User: The target is a thioredoxin domain-containing protein from Lysinibacillus.

Target sequence: MNDHRRFLKSFSTNNVGDFFPNQLTLDIEGNTIDTSEISDSPCGYFVFLAGTNCDACNFSVIEEFINKYQKFNYLMLLQGSIEKVNINMDIYSCSMRLISNQLNGNGLIPSVLVINPKGQIVANGIFNSLDILEAIAWPLLHVYNDKKED

Starting antibody Fv, with heavy (HC) and light (LC) chains each numbered sequentially: VH: QVQLVQSGAEVKKPGSSVKVSCKASGGTFNKYTLSWVRQAPGQGLEWMGGILLLFGIPNYAQKFQGRVTITADESTSTAYMELSSLRSEDTAVYYCARDSNLGFNFAGFNYDNEVIWGQGTTVTVSS VL: QSALTQPASVSASPGQSITISCTGTSSDVGFYDFVSWYQQHPGKAPKLLIFDVSRRPSGVSHRFSGSKSGNTASLTISGLQAEDEADYYCSSLKGPGAWVFGTGTKVTVL

Backbone model:
């Protein structure tokens, strides 16, 4: 039986299947953040890649998603001024080119990396609506969504 | 070999609706985006909208928003495009096209680089 | 939403090379690296020639190549042959799940 891990790359980065690094360099001054908790999360981790000079970036979609799915951990890597983004989550200003190089990404924004509890990237994609973001998140939403009120 | 077979030609009156089908044979249906593209006589290709088949999420070009409905039935491997309030300028050949690009990637899915087109469906709108 | 701009026609003799431009905006061609090129013979459905700016599907001749600079993508046909006489369309991603086509270019082989 053939391995189903070969990827068509029309809309994606090459990082599905990679483990998220334990540290990221944010900028040319060499500032870093510790990302080791991403590899040991209870339900999974979402990393958003966005920018303040990005006309396609709809931050209200991200805020709506985070408010809807509060069991996950969240990080935003933002090219631009943090003060322009008023969302209750960890946000770090960065060079998107440096982040893309470290993550083996294509630099597209807005995008999300969907990361399982063991730190492996299991999905990625670009989004402009809650429906599309939820579709990308499906590997975690389907398995790790704990809504007991049903 | 994957094929997209569309429903036959339609002649319609202004103000009515048309529903065109696109049946996929061969391969897995739900791993694709399926688009509808039209071509008026002597004119270029115009993207109308598409559907992310795995989740049934449609997306429409602004020009057609409110007049077009795109759906799919996984059990029959068939997508549909319905265009309402027809006008004479809606006379065109309507194509479906399947793209393996979902707009995102999942671990464990195989993707190919093919875009497969249906044969086209001629819709004529006349009084 | 405006179509991507292509020249209406291009012609050359067999064996020559031609280049077809496809000009969009910083919100489509200039923003995404998801440009495709299609060949369409009269009465036929379009056929994919190039995807992701410069990649060729299996079975497409190496005579077809694609590139992009700024807001303009280009298709080059080298070693022009009689069967290359057709209409050519570019397309670009405009946003997740949303596409736009070019105005089309008729290629005539003299």
């Amino acid at each position: 039986m053939n391995d189903h891990r070969r990827f068509l790359k029309s809309f994606s980065t090459n990082n599905v299947g990679d483990f998220f690094p334990n540290q990221l360099t944010l900028d040319i001054e060499g500032n870093t953040i510790d990302t080791s908790e991403i590899s040991d999360s209870p339900c999974g981790y979402f990393v958003f890649l966005a920018g303040t000079n990005c006309d396609a970036c709809n931050f209200s979609v991200i805020e709506e998603f985070i408010n809807k799915y509060q069991k996950f951990n969240y990080l935003m890597l933002l090219q631009g001024s943090i003060e322009k983004v008023n969302i209750n989550m960890d946000i770090y200003s960065c060079s998107m080119r440096l982040i893309s190089n470290q993550l083996n990404g294509n630099g597209l924004i807005p995008s999300v990396l969907v990361i399982n509890p063991k730190g492996q990237i299991v999905a990625n994609g670009i989004f402009n609506s809650l429906d599309i973001l939820e579709a990308i998140a499906w590997p975690l939403l389907h398995v790790y969504n704990d809504k007991k009120e049903d | 070999q994957v094929q997209l077979v569309q429903s036959g030609a339609e002649v319609k009156k202004p103000g009515s609706s048309v529903k065109v089908s696109c049946k996929a044979s061969g391969g897995t249906f739900n791993k694709y985006t399926l688009s509808w593209v039209r071509q008026a006589p002597g004119q270029g290709l115009e993207w109308m909208g598409g559907i992310l088949l795995l989740f049934g999420i449609p997306n429409y070009a602004q020009k057609f928003q409110g007049r077009v409905t795109i759906t799919a039935d996984e059990s029959t491997s068939t997508a549909y495009m319905e265009l309402s309030s027809l006008r004479s300028e809606d006379t065109a050949v309507y194509y479906c096209a399947r793209d393996s690009n979902l707009g995102f990637n999942f671990a464990g899915f195989n993707y190919d680089n093919e875009v497969i087109w249906g044969q086209g469906t001629t819709v004529t709108v006349s009084s | 939403q405006s179509a991507l701009t292509q020249p209406a026609s291009v012609s050359a003799s067999p064996g020559q090379s031609i280049t077809i431009s496809c000009t969009g905006t910083s919100s489509d061609v200039g923003f995404y690296d998801f440009v495709s090129w299609y060949q369409q013979h009269p009465g036929k459905a379009p056929k994919l020639l190039i995807f992701d700016v410069s990649r060729r599907p299996s079975g497409v001749s190496h005579r077809f190549s694609g590139s992009k600079s700024g807001n303009t993508a280009s298709l080059t046909i080298s070693g022009l042959q009689a069967e290359d006489e057709a209409d050519y369309y570019c397309s670009s991603l405009k946003g997740p799940g949303a596409w736009v086509f070019g105005t089309g270019t008729k290629v005539t082989v003299l």

Expert: All structures and binding changes discussed here are computational predictions rather than experimental observations.

User: What does HC Phe106Trp/Tyr111Arg/Asp112Ser do?

Expert: In CDR-H3, Phe106 rests against target Ala123, Ile136 and Pro139, while Tyr111 and Asp112 make no lasting contact. Predicted affinity falls, and the variant has no reliable pose. Tryptophan may be too bulky for that hydrophobic patch, though the two charge changes could also matter. The starting design remains the parent.

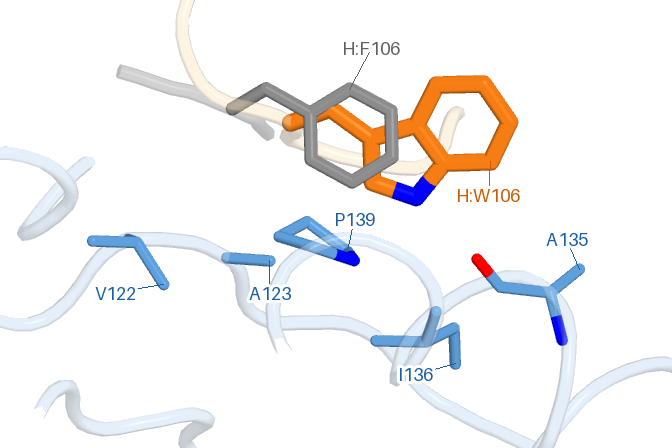
HC Phe106Trp is shown near target Ala123, Ile136 and Pro139, with the old side chain gray, the new one orange and target residues blue. These views use one predicted model apiece and draw its polar contacts as dashes; the text counts only contacts that most of the models share.

User: How about HC Phe106Glu with LC Phe34Tyr/Pro96Ala?

Expert: Besides HC Phe106, this changes LC Phe34, which touches target Phe11 and Leu108, and LC Pro96, which lies against target Ile126, Phe127 and Asn128. Predicted binding is weaker, so the parent stays. The placement is uncertain, but burying glutamate among nonpolar residues would be costly, and alanine offers less packing surface than proline.

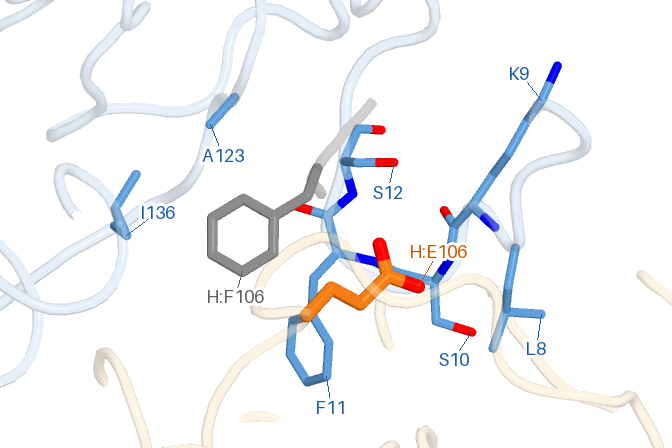
HC Phe106Glu is overlaid on the parent's pose, with target Phe11, Ala123 and Ile136.

User: And HC Phe55Asp/Asp112Phe with LC Phe31Ile?

Expert: HC Phe55, in CDR-H2, meets target Ala135 and Trp138. LC Phe31 touches target Ile109, and HC Asp112 has no regular partner. Predicted affinity drops, and the variant is set aside. No dependable pose emerges, though aspartate seems a poor substitute for a ring lying against tryptophan.

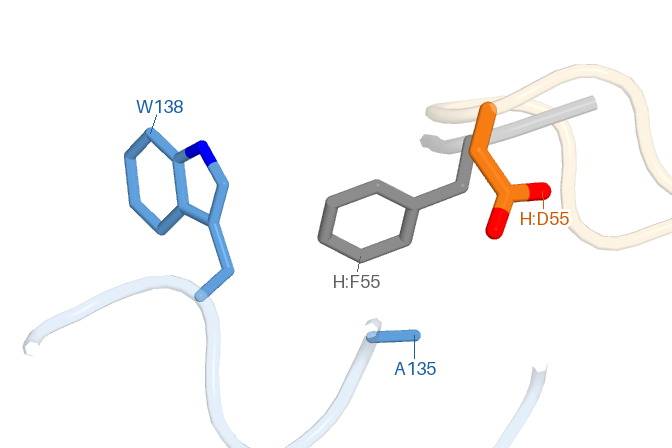
HC Phe55Asp is overlaid on the parent's pose beside target Ala135 and Trp138.

User: What happens with LC Asp33Phe/Lys94Phe?

Expert: Neither Asp33 in CDR-L1 nor Lys94 in CDR-L3 holds a contact with the target. Predicted binding is stronger, and this becomes the parent. Phe33 packs against target Leu108, while Phe94 only grazes target Ala56 and Asn128. The binder shifts, taking LC Tyr32 off target Ile126 and LC Pro96 off target Asn128. Covering Leu108 with a nonpolar side chain plausibly helps, but the two mutations are not tested separately.

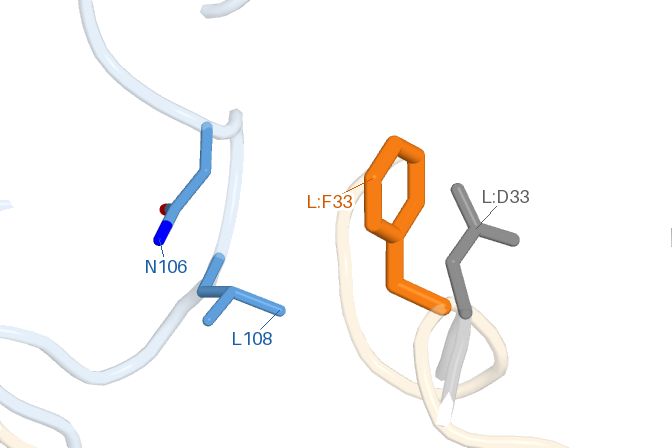
LC Asp33Phe is shown with target Asn106 and Leu108.

User: What about HC Gly103Leu/Phe104Gln with LC Pro96Val?

Expert: In this parent, HC Gly103 forms a backbone hydrogen bond with target Ile126, HC Phe104 covers target Gly125 and Ile136, and LC Pro96 touches target Ile126 and Ile132. Predicted affinity falls sharply, leaving the parent in place. Without a trustworthy pose, I can only suggest that polar glutamine suits Ile136 poorly, or that losing proline loosens CDR-L3.

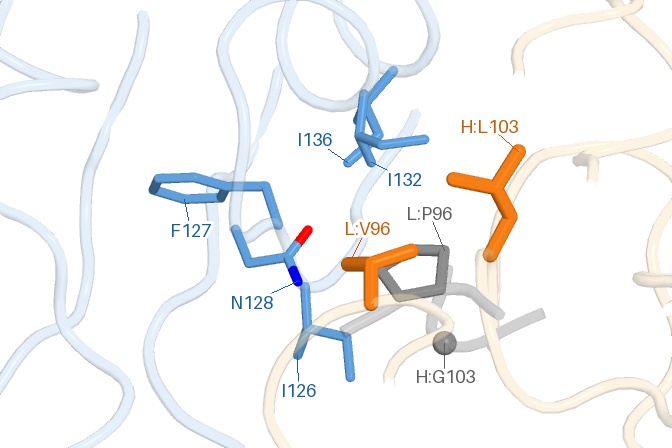
LC Pro96Val and HC Gly103Leu are shown near target Ile126, Ile132 and Ile136.

User: How does HC Phe55Leu/Ile57Leu fare?

Expert: Phe55 sits on target Ala135, and Ile57 on target Asp131 and Ile132, all helical residues. Predicted binding is much weaker, and neither mutation is kept. The model cannot place the variant with confidence. Both replacements are hydrophobic, so shape probably matters here: leucine lacks phenylalanine's flat face and branches differently from isoleucine.

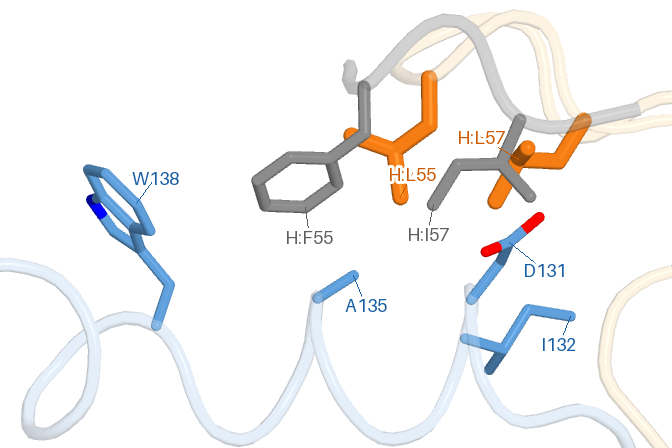
HC Ile57Leu and Phe55Leu appear with target Asp131, Ile132, Ala135 and Trp138.

User: What does HC Gly103Phe with LC Ser27Thr/Asp28Asn give?

Expert: HC Gly103 has its backbone bond to target Ile126, while LC Ser27 and Asp28 just brush target Asn53 and Gln79, respectively. Predicted affinity is essentially unchanged, so the parent stays. Phe103 keeps the bond and packs on target Ile126 and Ile132, while both LC contacts fade. In the shifted pose, HC Ala107 gains target Val122, LC Tyr32 regains target Ile126, and LC Pro96 trades target Ile132 for Asn128. There seems to be room for a side chain at HC 103, but the added packing brings no net predicted gain.

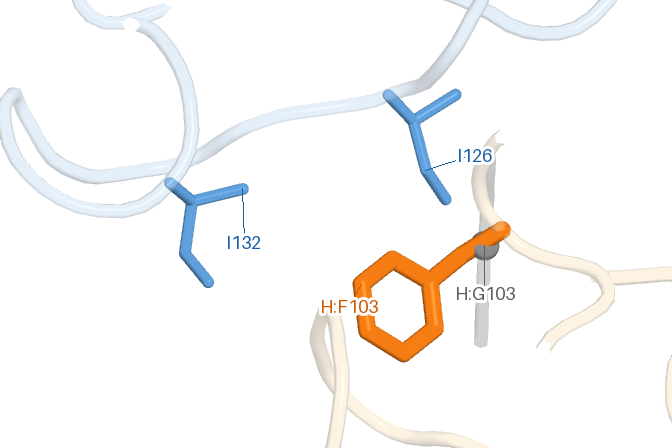
HC Gly103Phe is shown beside target Ile126 and Ile132.

User: And HC Leu52Tyr with LC Gly30Pro/Phe33Tyr?

Expert: HC Leu52 lightly touches target Ile132, LC Gly30 skims target Leu108 and Ile109, and LC Phe33 lies on that same Leu108. Predicted affinity falls steeply, and the variant is dropped. Its pose is unresolved. Proline may distort CDR-L1, or either tyrosine may push a hydroxyl into nonpolar surroundings.

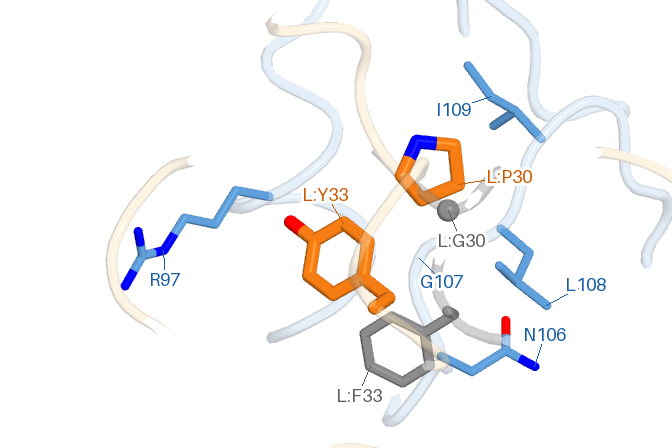
LC Phe33Tyr and Gly30Pro are shown near target Asn106, Leu108 and Ile109.

User: What about LC Ser26Arg/Asp52Ser/Gly95Arg?

Expert: Ser26 grazes target Asn53, and Gly95 grazes target Ile126 and Asn128. Asp52, hydrogen bonded to target Ser10 at the start, has no stable partner in this parent. Predicted binding is far weaker, so nothing carries forward. No reliable pose is found, and such faint contacts do not explain the loss. Crowding by arginine or the added positive charge might contribute.

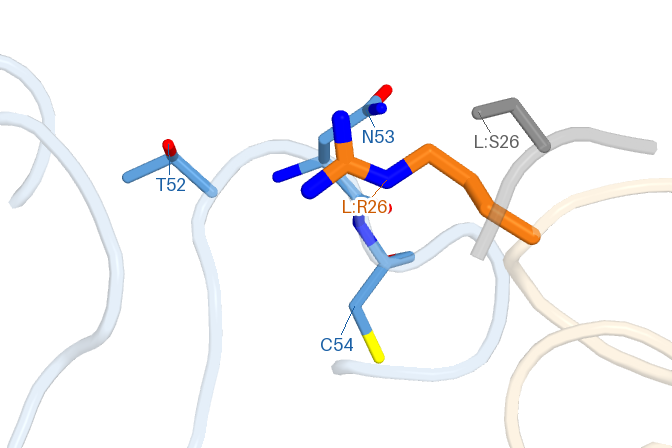
LC Ser26Arg is overlaid on the parent's pose near target Thr52, Asn53 and Cys54.

User: What comes of HC Phe106Leu/Asn113Tyr with LC Ala98Ser?

Expert: HC Phe106 still covers target Ala123, Ile136 and Pro139. HC Asn113 is in marginal contact with target Phe11, as is LC Ala98 with target Asn128. Predicted affinity rises greatly, making this the parent.

Leu106 keeps target Ile136 and Pro139, while Tyr113 and Ser98 hold no contact. As the binder shifts, HC Phe104, Asn105 and Ala107 gain packing on target Ala135, Asn124 and Val122, respectively. HC Ile57 leaves target Ile132, LC Phe34 leaves target Leu108, and HC Gly103 loses its backbone bond. A smaller hydrophobic residue may let CDR-H3 settle more closely, which would fit the tryptophan and glutamate results, though leucine is never tested alone.

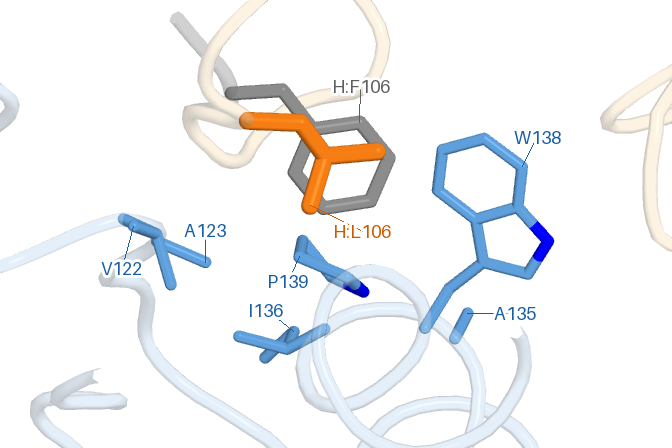
HC Phe106Leu is shown among target Val122, Ala123, Ile136 and Pro139.

User: How about HC Phe55Val with LC Tyr32Arg/Ser92Thr?

Expert: HC Phe55 lies against target Ala135 and Trp138, and neither LC residue has a persistent contact. Predicted binding weakens considerably, so the parent is retained. Val55 reaches the same partners, Arg32 skims target Asn106 and Leu108, and Thr92 has no steady partner. The pose moves, and HC Leu106 loses target Ile136. Valine may cover the helix less well than a ring, consistent with the aspartate and leucine variants at HC 55, but arginine could share the blame.

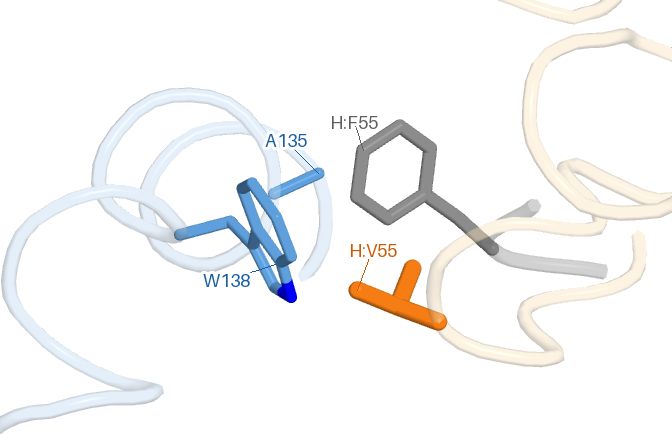
HC Phe55Val is shown with target Ala135 and Trp138.

User: What does HC Phe104Pro/Asn105Lys/Ala107Val do?

Expert: Phe104 packs on target Ala135 and Ile136. Asn105 hydrogen bonds to target Asn14 and Asn124, and Ala107 nestles against target Val122. The backbones of Asn105 and Ala107 also pair with the target strand at Asn124 and Val122. Predicted affinity drops heavily, and the parent stands. With no credible pose the cause is uncertain, but proline could bend the paired segment, lysine cannot reproduce asparagine's amide bonding, and valine may crowd the strand.

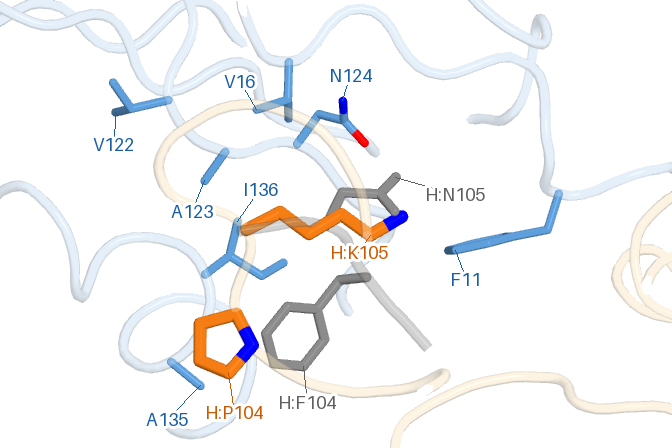
HC Asn105Lys and Phe104Pro are overlaid on the parent's pose near target Val122, Asn124, Ala135 and Ile136.

User: And HC Ser100Pro/Tyr111Val with LC Phe33Met?

Expert: HC Ser100 and Tyr111 do not engage the target consistently, and LC Phe33 now rests on target Phe11. Predicted binding is much stronger, and this becomes the parent. Met33 reaches both target Phe11 and Leu108, and a shift brings LC Pro96 onto target Phe127 and Asn128. Flexible methionine may bridge those two hydrophobic residues better than a rigid ring. Pro100 and Val111 make no steady contact, but could help by shaping CDR-H3.

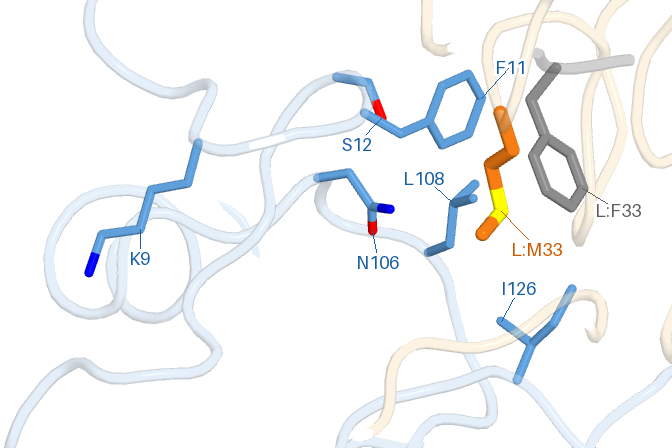
LC Phe33Met is shown with target Phe11, Asn106 and Leu108.

User: What about HC Phe104Leu with LC Val29Asn/Phe34Tyr?

Expert: HC Phe104 spans target Ala135 and Ile136, while both LC residues lack a regular partner. Predicted affinity falls a long way, and the mutations are discarded. Leu104 keeps only Ile136. Asn29 hydrogen bonds to the target backbone at Ala56, and Tyr34 does so at Asn106 and Gly107 while packing on target Asn106 and Leu108. The shift restores HC Gly103's backbone bond and puts LC Asp28 against target Asn53, but pulls HC Leu54 off target Trp138. Lost helix packing may outweigh the new hydrogen bonds, which must compete with water.

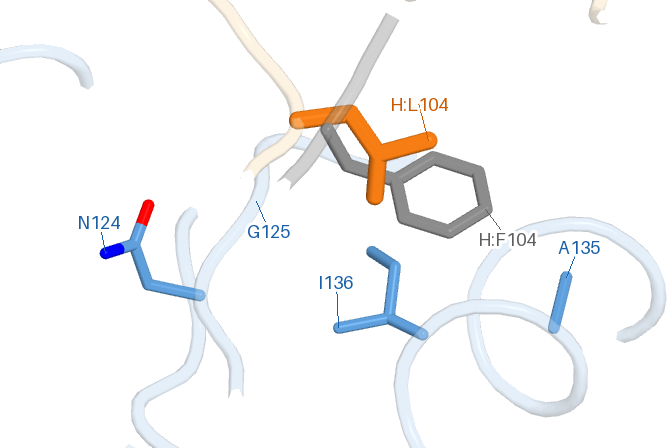
HC Phe104Leu is shown near target Asn124, Gly125, Ala135 and Ile136.

User: Which design is best overall?

Expert: It carries HC Ser100Pro/Phe106Leu/Tyr111Val/Asn113Tyr and LC Asp33Met/Lys94Phe/Ala98Ser. Its predicted binding is far stronger than the starting design's, and its interface is modelled with confidence.

Final sequence: VH: QVQLVQSGAEVKKPGSSVKVSCKASGGTFNKYTLSWVRQAPGQGLEWMGGILLLFGIPNYAQKFQGRVTITADESTSTAYMELSSLRSEDTAVYYCARDPNLGFNLAGFNVDYEVIWGQGTTVTVSS VL: QSALTQPASVSASPGQSITISCTGTSSDVGFYMFVSWYQQHPGKAPKLLIFDVSRRPSGVSHRFSGSKSGNTASLTISGLQAEDEADYYCSSLFGPGSWVFGTGTKVTVL

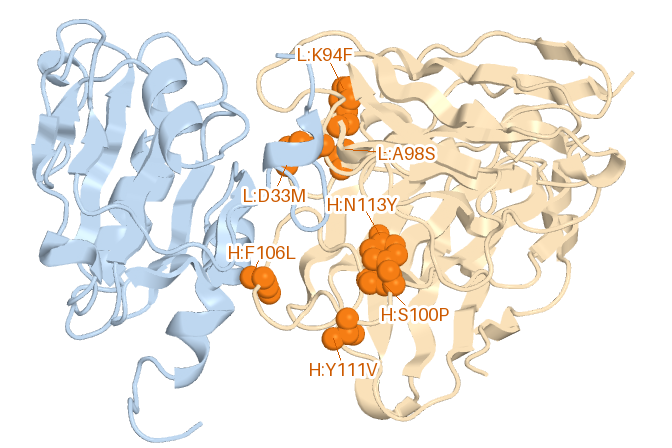
The final complex shows the target in pale blue and the binder in pale orange, with side chains that differ from the start as orange spheres.

User: What does this target want from a binder?

Expert: The predictions favor well-fitted hydrophobic packing around a short stretch of backbone pairing. Against the target helix, they favor phenylalanine at HC 55 for Ala135 and Trp138, phenylalanine at HC 104 for Ala135 and Ile136, and the smaller leucine at HC 106 for Ile136 and Pro139. HC Leu54 and Ile57 add contacts with target Trp138 and Asp131.

Along the target strand, they favor keeping HC Asn105 and the small Ala107, which pair with Asn124 and Val122. LC 33 suits a nonpolar side chain, with methionine spanning target Phe11 and Leu108. LC Val53 also touches target Phe11, LC Leu93 meets target Ile126, and LC Pro96 covers target Ile126 through Asn128.

The predictions argue against charged or polar residues on the hydrophobic patches, losing the rings at HC 55 and 104, enlarging HC 106, replacing LC Pro96, and trading packing for peripheral hydrogen bonds. Because every variant combines mutations, each single-position preference remains an inference.